# Designing a minibinder for a gammaproteobacterial orphan protein

The target is an orphan protein from Gammaproteobacteria.

Target sequence: MNNYRVLFEFERPWFVSDLTTSKVSADGDLKLWFQVEYNDACKSIEIEGLDDLDLVSNLLQSEKVIISEELNTQRDFGTIRVECWVNGSYSEFWCSKAEL

Starting binder sequence: QHFNTRAEYVAGAKAAFRKAHKLYLEVKKDPKGARAKYEAFKRHFKETERIFRELLRKYAGEDPHADDINEVREAYPDGLYQRRFKRQVIAAQ

Computed backbone of the complex, before any changes:
């Protein structure tokens, strides 16, 4: 699929300066909020419904991240793609929701 | 299963997906035993995920959207596919 809308992205020299995970119940979706920072600027995003918790470690180590939403799909879940580069190695993860 | 080359990972991911897809088609054609087939589908789909993520980690860094990688990605992951299978299993109960 070639139809994606970028919601959030960063690359070096921006870095993850804060990251929080939470759940509202034992069976609830995992929420992940994080902030990136460069000089005095910062920006943040919350995502939830992760398919792989390795996303957390990848975000903390990434030199480049792109978070995008798949457009023109019949899916109503798993439409958020998080792409991470860690020391040149690429990983991608899928999530249910993203909110700026 | 362990693979050693990019082509082996691509072929392995496709093979695991075909096993999952076969189960989907079997239930669509004949719902007898749908629950057991859905459980087997989930295992093969998880194996597809494992192989694809290793393919990405090892070989996709310079071009994550190369044609051979996209062939695997377009076959997987498709959450709609899993959702359609689940609906068929529920309907067969």
């Amino acid at each position: 699929m070639n139809n994606y809308r970028v919601l959030f992205e960063f690359e070096r020299p921006w870095f993850v300066s804060d990251l929080t995970t939470s759940k509202v119940s034992a069976d609830g979706d995992l929420k992940l909020w994080f902030q990136v920072e460069y000089n005095d600027a910062c920006k943040s995003i919350e995502i939830e419904g992760l398919d792989d918790l390795d996303l957390v470690s990848n975000l903390l180590q990434s030199e480049k991240v792109i978070i995008s939403e798949e457009l023109n799909t019949q899916r109503d879940f798993g439409t958020i793609r998080v792409e991470c580069w860690v020391n040149g190695s690429y990983s991608e993860f899928w999530c249910s929701k993203a909110e700026l | 299963q362990h693979f050693n080359t990019r082509a082996e990972y691509v072929a392995g991911a496709k093979a695991a997906f075909r096993k999952a897809h076969k189960l989907y088609l079997e239930v669509k054609k004949d719902p007898k035993g749908a629950r057991a087939k859905y459980e087997a589908f989930k295992r093969h789909f998880k194996e597809t995920e494992r192989i694809f993520r290793e393919l990405l980690r090892k070989y996709a860094g310079e071009d994550p959207h190369a044609d051979d990688i996209n062939e695997v990605r377009e076959a997987y992951p498709d959450g709609l596919y899993q959702r359609r299978f689940k609906r068929q299993v529920i309907a067969a109960q």

All structures and outcomes here are computed predictions, not laboratory measurements.

## Trial 1

The call for replacing the binder's leucine 56 with isoleucine is that predicted binding falls sharply. Leu56, in helix 2, rests against the target's Tyr90 and Glu92, whereas the variant cannot be placed reliably. Isoleucine is the same size but branches next to the backbone, which may spoil the fit.

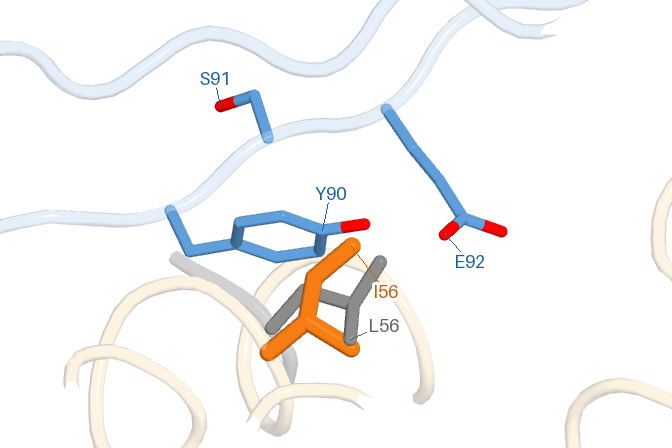
Leucine 56 to isoleucine near target Tyr90, Ser91 and Glu92, with the old side chain gray, the new one orange and target residues blue. Each close-up shows one of several predicted models, with close polar atoms joined by dashes; the description keeps to bonds found in a majority of the models.

## Trial 2

Changing arginine 73 to leucine leaves a much weaker predicted binder. Arg73, in helix 3, forms a salt bridge with the target's Glu92. Leucine has no charge to offer this acid, which may explain why no dependable pose emerges.

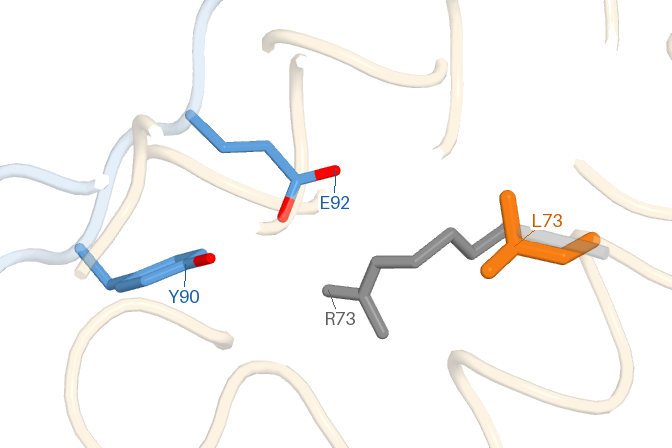
Arginine 73 to leucine, overlaid on the earlier pose beside target Tyr90 and Glu92.

## Trial 3

If arginine 73 and arginine 83 both become lysine, the binder is expected to bind about as strongly as the baseline. Lys73 keeps the bridge to target Glu92, though it lies near the target's like-charged Arg81. Position 83, also in helix 3, trades packing on target Phe77 for a bridge to Asp29. Gains and losses may cancel, and neither replacement is kept.

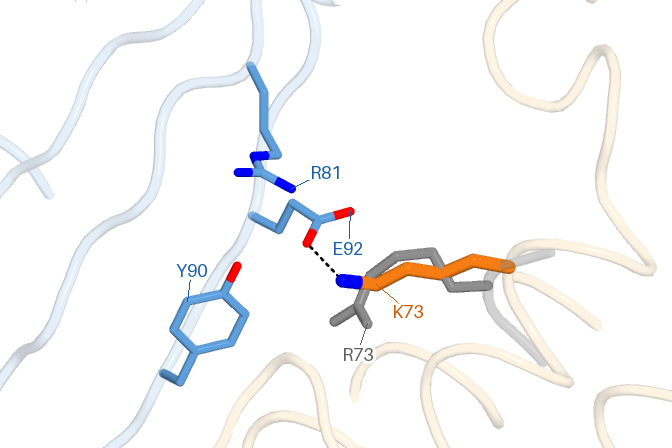
Arginine 73 to lysine, with target Arg81, Tyr90 and Glu92.

## Trial 4

With proline 64 changed to glutamate and leucine 80 to tryptophan, predicted binding trails the baseline badly. Pro64 is a loop residue lying against target Tyr90, while Leu80 in helix 3 only grazes target Phe77. The variant has no trustworthy pose. Losing the proline ring or adding tryptophan's bulk could each be responsible.

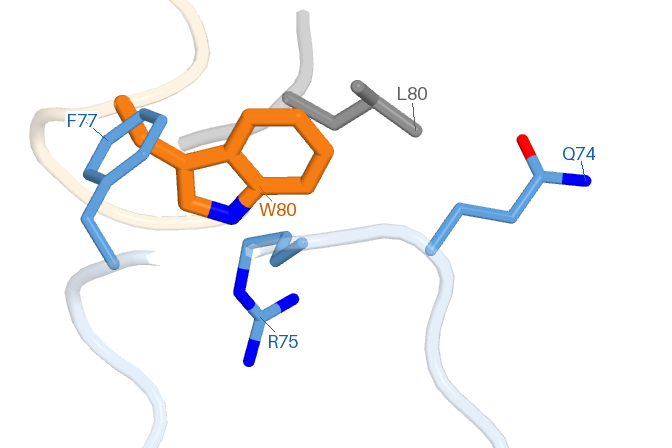
Leucine 80 to tryptophan, overlaid on the earlier pose beside target Gln74, Arg75 and Phe77.

## Trial 5

Given leucine 56 to glutamine, expected binding is essentially unaltered. Glutamine preserves the packing on target Tyr90 and Glu92 and adds a hydrogen bond to Glu92. Like leucine, and unlike isoleucine, it is unbranched at the first side-chain carbon, so shape seems to matter more here than hydrophobicity. The baseline retains leucine.

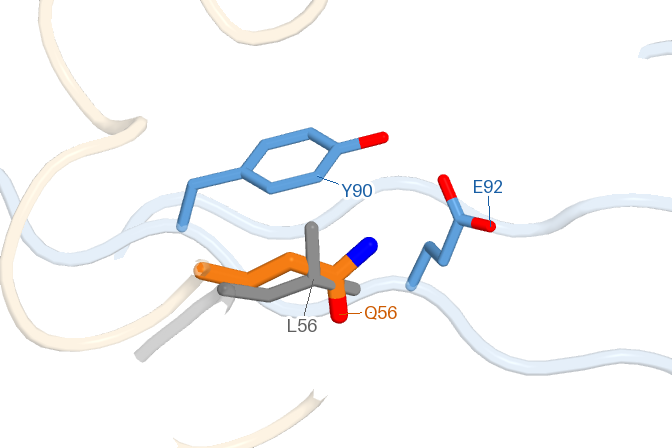
Leucine 56 to glutamine, with target Tyr90 and Glu92.

## Trial 6

For alanine 60 to methionine, the prediction is that binding drops steeply. Ala60, in the loop after helix 2, sets its methyl group against target Tyr90. The variant finds no convincing placement, perhaps because this close approach leaves no room for a long side chain.

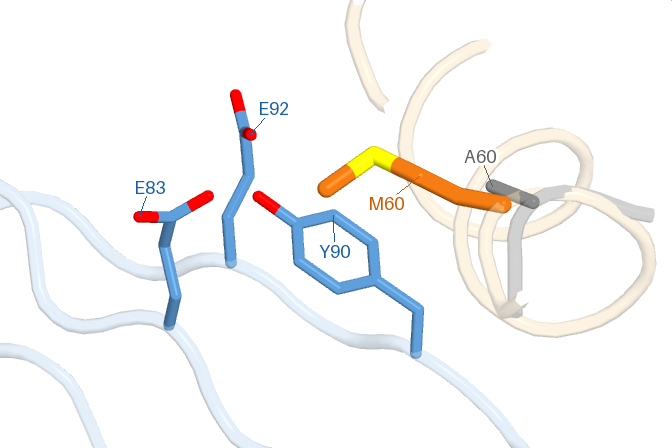
Alanine 60 to methionine, overlaid on the earlier pose beside target Glu83, Tyr90 and Glu92.

## Trial 7

Changing alanine 36 and glutamate 49 both to lysine makes a stronger predicted binder. Both lie in helix 2, and neither lysine touches the target consistently. Glu49, however, sits close to target Asp51 in the baseline, and that repulsion disappears. Added positive charge may also suit this acidic target generally, but the replacements' contributions cannot be separated. Both enter the baseline.

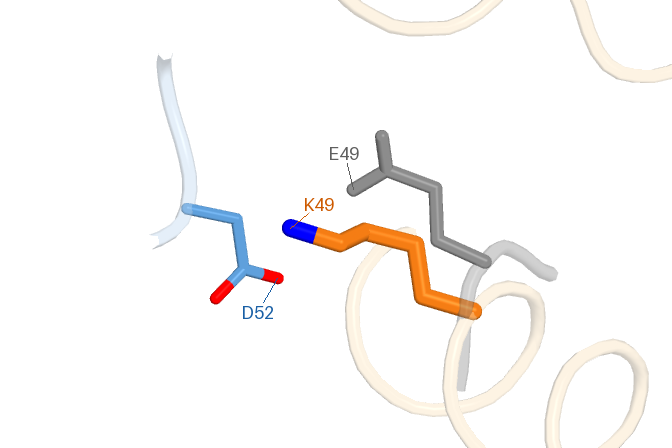
Glutamate 49 to lysine, with target Asp52.

## Trial 8

If arginine 73 alone is changed to lysine, the binder is predicted to bind less strongly. Either residue packs against target Glu92, forms a salt bridge with it and lies near target Arg81, so the contacts do not explain the loss. Arginine's broad guanidinium group may engage the acid better, a difference perhaps masked in trial 3 by the second replacement or the earlier baseline. Arg73 stays.

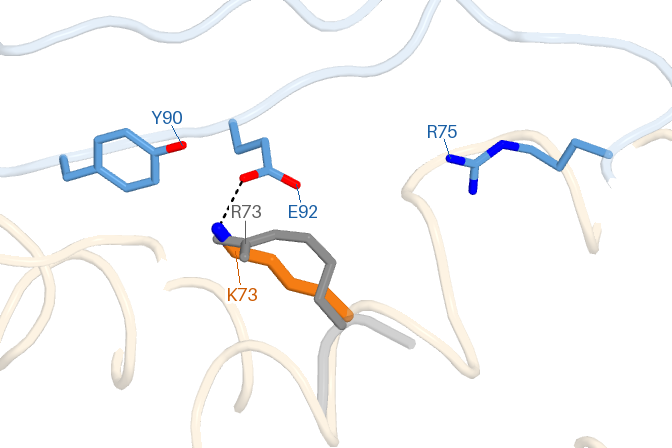
Arginine 73 to lysine, with target Arg75, Tyr90 and Glu92.

## Trial 9

Predicted binding by the leucine 56 to isoleucine variant falls far short of the current baseline. As in trial 1, leucine's fit against target Tyr90 and Glu92 gives way to an uncertain pose. The new lysines do not rescue what appears to be a local problem of shape.

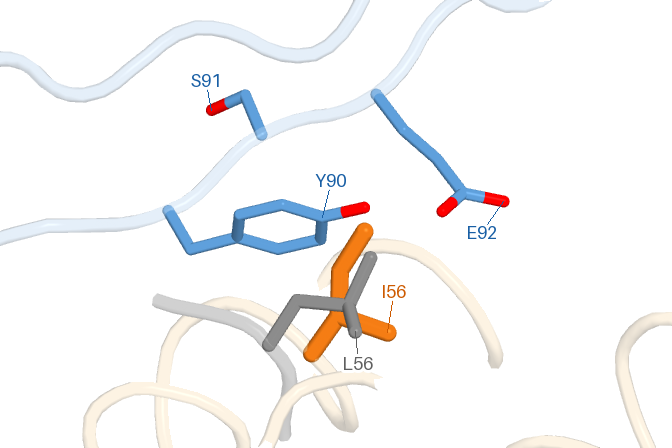
Leucine 56 to isoleucine, with target Tyr90, Ser91 and Glu92.

## Trial 10

Given glutamate 74 to aspartate and aspartate 78 to phenylalanine, both in helix 3, expected binding hardly moves. Position 74 goes from no stable contact to brushing target Asn2. Position 78 gives up packing on target Trp94, and its new ring merely skims Arg75. A larger hydrophobic group presumably offers little without a surface to cover. Neither replacement is adopted.

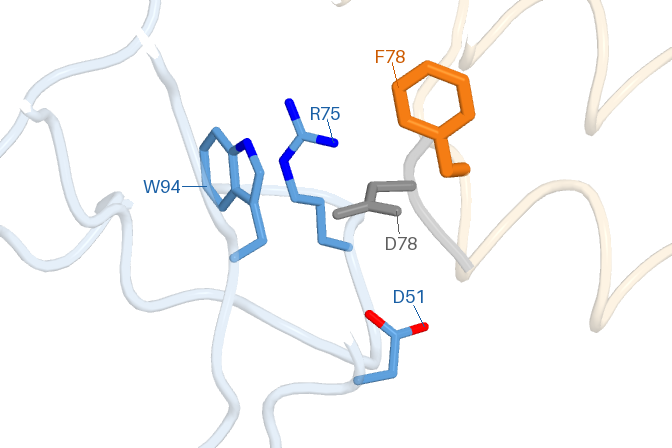
Aspartate 78 to phenylalanine, with target Asp51, Arg75 and Trp94.

## Trial 11

The call for histidine 65 to tyrosine is that predicted binding rises. His65, in the loop before helix 3, hydrogen bonds to target Glu83. Tyrosine keeps a hydrogen bond and also packs against that residue. Its larger ring probably adds contact surface without sacrificing the polar interaction. Tyr65 joins the baseline.

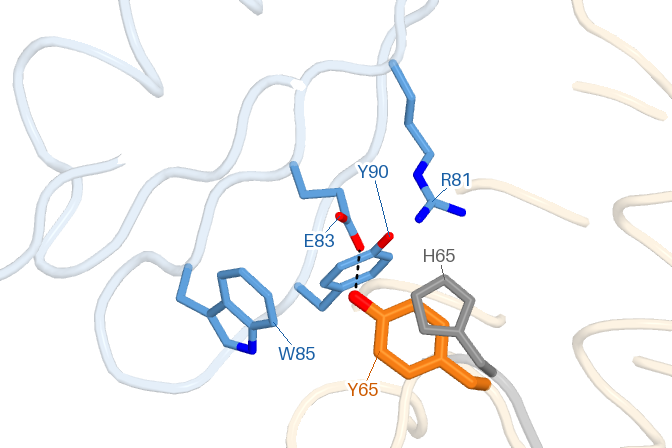
Histidine 65 to tyrosine, with target Arg81, Glu83, Trp85 and Tyr90.

## Trial 12

Changing arginine 83 to serine leaves the binder weaker in the prediction. Arg83 lies against target Phe77, whereas serine hydrogen bonds to Asp76, and the binder's Leu80 picks up contact with target Gln74. These gains apparently do not make up for a long, positive side chain, features that lysine preserves in trial 3. Arg83 remains.

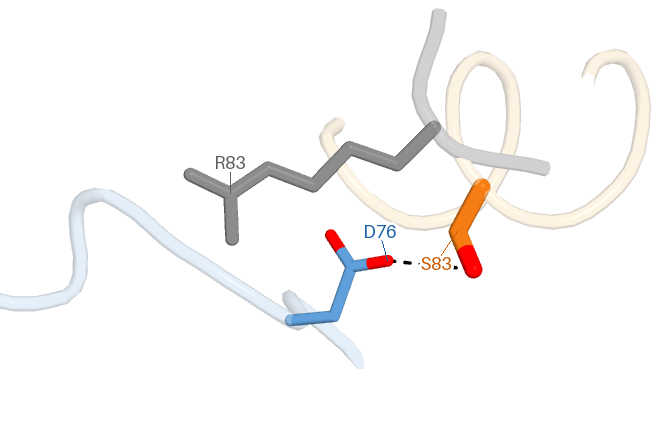
Arginine 83 to serine beside target Asp76, with the old binder overlaid on the new pose.

## Trial 13

If arginine 53 becomes glutamine, the binder is expected to hold the target about as well. This helix 2 position exchanges a salt bridge with target Asp52 for a hydrogen bond to the backbone of Glu92. Meanwhile, the binder's Lys49 pairs with target Asp51, possibly compensating. The baseline is unchanged.

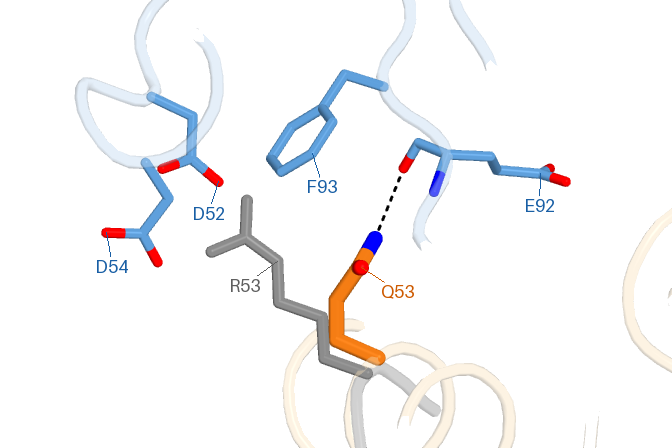
Arginine 53 to glutamine, with target Asp52, Asp54, Glu92 and Phe93.

## Trial 14

Predicted binding by the proline 77 to isoleucine variant surpasses that of the baseline. Pro77, in helix 3, scarcely reaches target Arg75, while isoleucine packs against both Arg75 and Trp94. The binder also shifts: its Phe52 meets target Glu92, its Arg73 meets Trp94 and its Tyr76 hydrogen bonds to Asp51, although its Arg83 leaves target Phe77. Both the added packing and the removal of proline's constraint on the helix may contribute. Ile77 is carried forward.

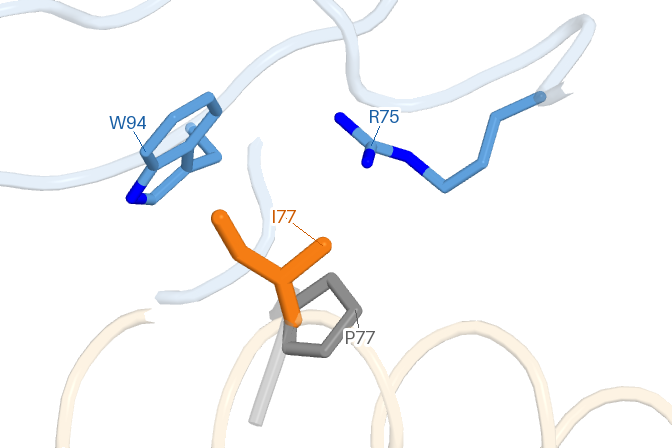
Proline 77 to isoleucine, with target Arg75 and Trp94.

## Trial 15

Given isoleucine 77 to arginine, expected binding is improved. Arginine keeps the packing on target Arg75 and Trp94 and adds a salt bridge to Glu70 and a hydrogen bond to the backbone of Gly78. Target Arg75 now has a like charge nearby, but it also gains salt bridges with the binder's Glu74 and Asp78, which probably offset the repulsion. Arg77 enters the baseline.

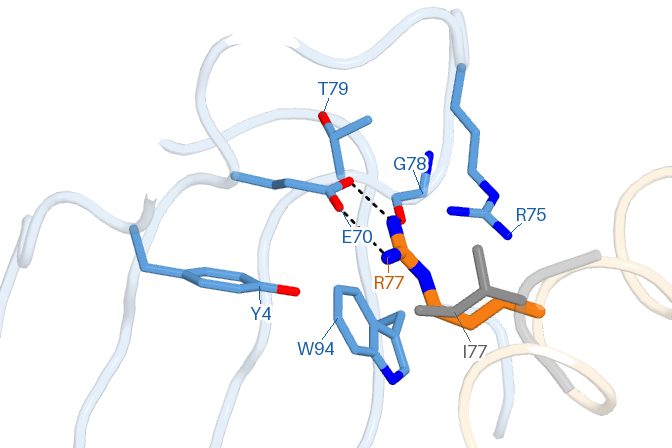
Isoleucine 77 to arginine, with target Tyr4, Glu70, Arg75, Gly78, Thr79 and Trp94.

## Trial 16

For proline 64 to serine, the prediction is that binding is sharply down. Proline packs against target Tyr90, but serine makes only glancing contact, and the pose moves. The binder's Gly61 loses its backbone hydrogen bond to target Trp85, and Tyr65 abandons target Glu83 for Tyr4 and Arg81. Proline's rigid ring probably holds this loop in register. That would also fit trial 4, although it does not clear the tryptophan tested there.

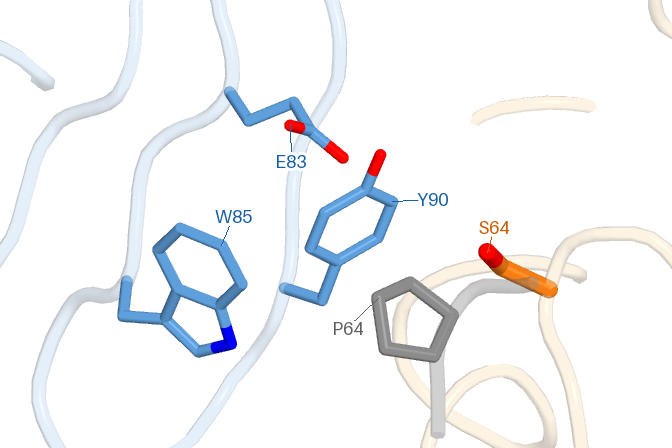
Proline 64 to serine, with target Glu83, Trp85 and Tyr90.

## Trial 17

Changing arginine 53 to lysine leaves an about equally good predicted binder. In this baseline, Arg53 bridges to target Asp52 and Asp54. Lysine instead pairs with Asp51 and hydrogen bonds to the backbone of Glu92. Together with the glutamine result, this suggests that the area offers a long polar side chain several comparable partners. Arginine is retained.

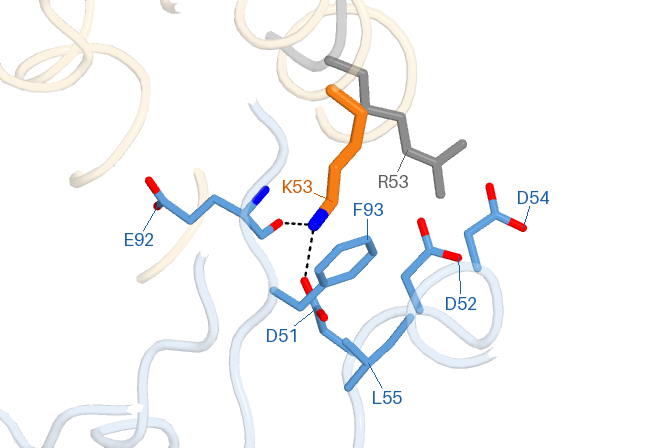
Arginine 53 to lysine, with target Asp51, Asp52, Asp54, Leu55, Glu92 and Phe93.

## Trial 18

If tyrosine 81 is changed to glutamate, the binder is predicted to bind about as strongly. Tyr81, in helix 3, leans on target Phe77, whereas glutamate packs against target Arg75 and forms a salt bridge with it. Aromatic contact and charge pairing seem to be an even trade here, and the baseline keeps tyrosine.

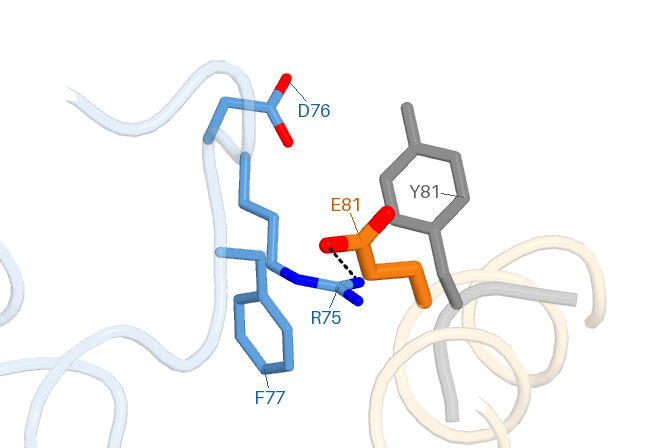
Tyrosine 81 to glutamate, with target Arg75, Asp76 and Phe77.

## What the predictions favor

The best design comes from trial 15 and carries Lys36, Lys49, Tyr65 and Arg77. It has a confidently modelled interface and far better predicted binding than the starting binder.

Final binder sequence: QHFNTRAEYVAGAKAAFRKAHKLYLEVKKDPKGARKKYEAFKRHFKETKRIFRELLRKYAGEDPYADDINEVREAYRDGLYQRRFKRQVIAAQ

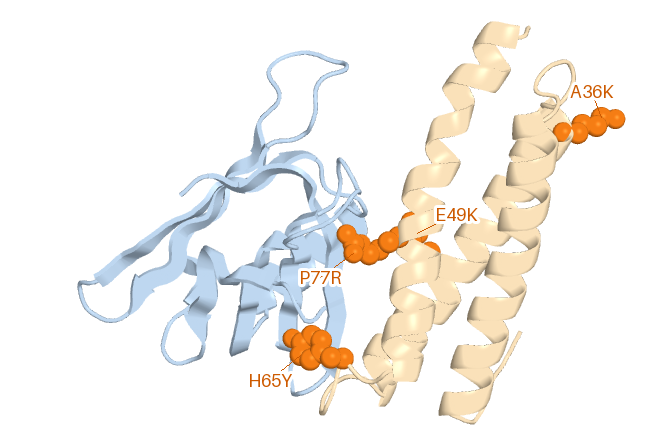
The final complex, with the target pale blue, the binder pale orange and side chains that differ from the start as orange spheres.

Around the target's Tyr90 strand, the predictions favor a close fit: leucine or glutamine at binder position 56, small alanine at 60 and rigid proline at 64. Backbone hydrogen bonds from the binder's Arg57 to target Tyr90 and from Gly61 to Trp85 accompany this packing, and tyrosine at 65 both covers and hydrogen bonds to target Glu83.

Along helix 3, they favor long side chains that combine packing with positive charge. Arginines at binder positions 73 and 77 lie against target Trp94 while pairing with Glu92 and Glu70, respectively. The binder's Glu74 and Asp78 balance target Arg75, and its Tyr81 and Arg84 cover target Phe77. Positions 53 and 81 tolerate the polar alternatives tried.

The predictions disfavor isoleucine at binder position 56, bulk at 60, loss of proline at 64, leucine or even lysine at 73, proline at 77 and, at least in the earlier pose, serine at 83. An acid at 49, next to target Asp51, is probably best avoided too, though its removal is tested only alongside another replacement.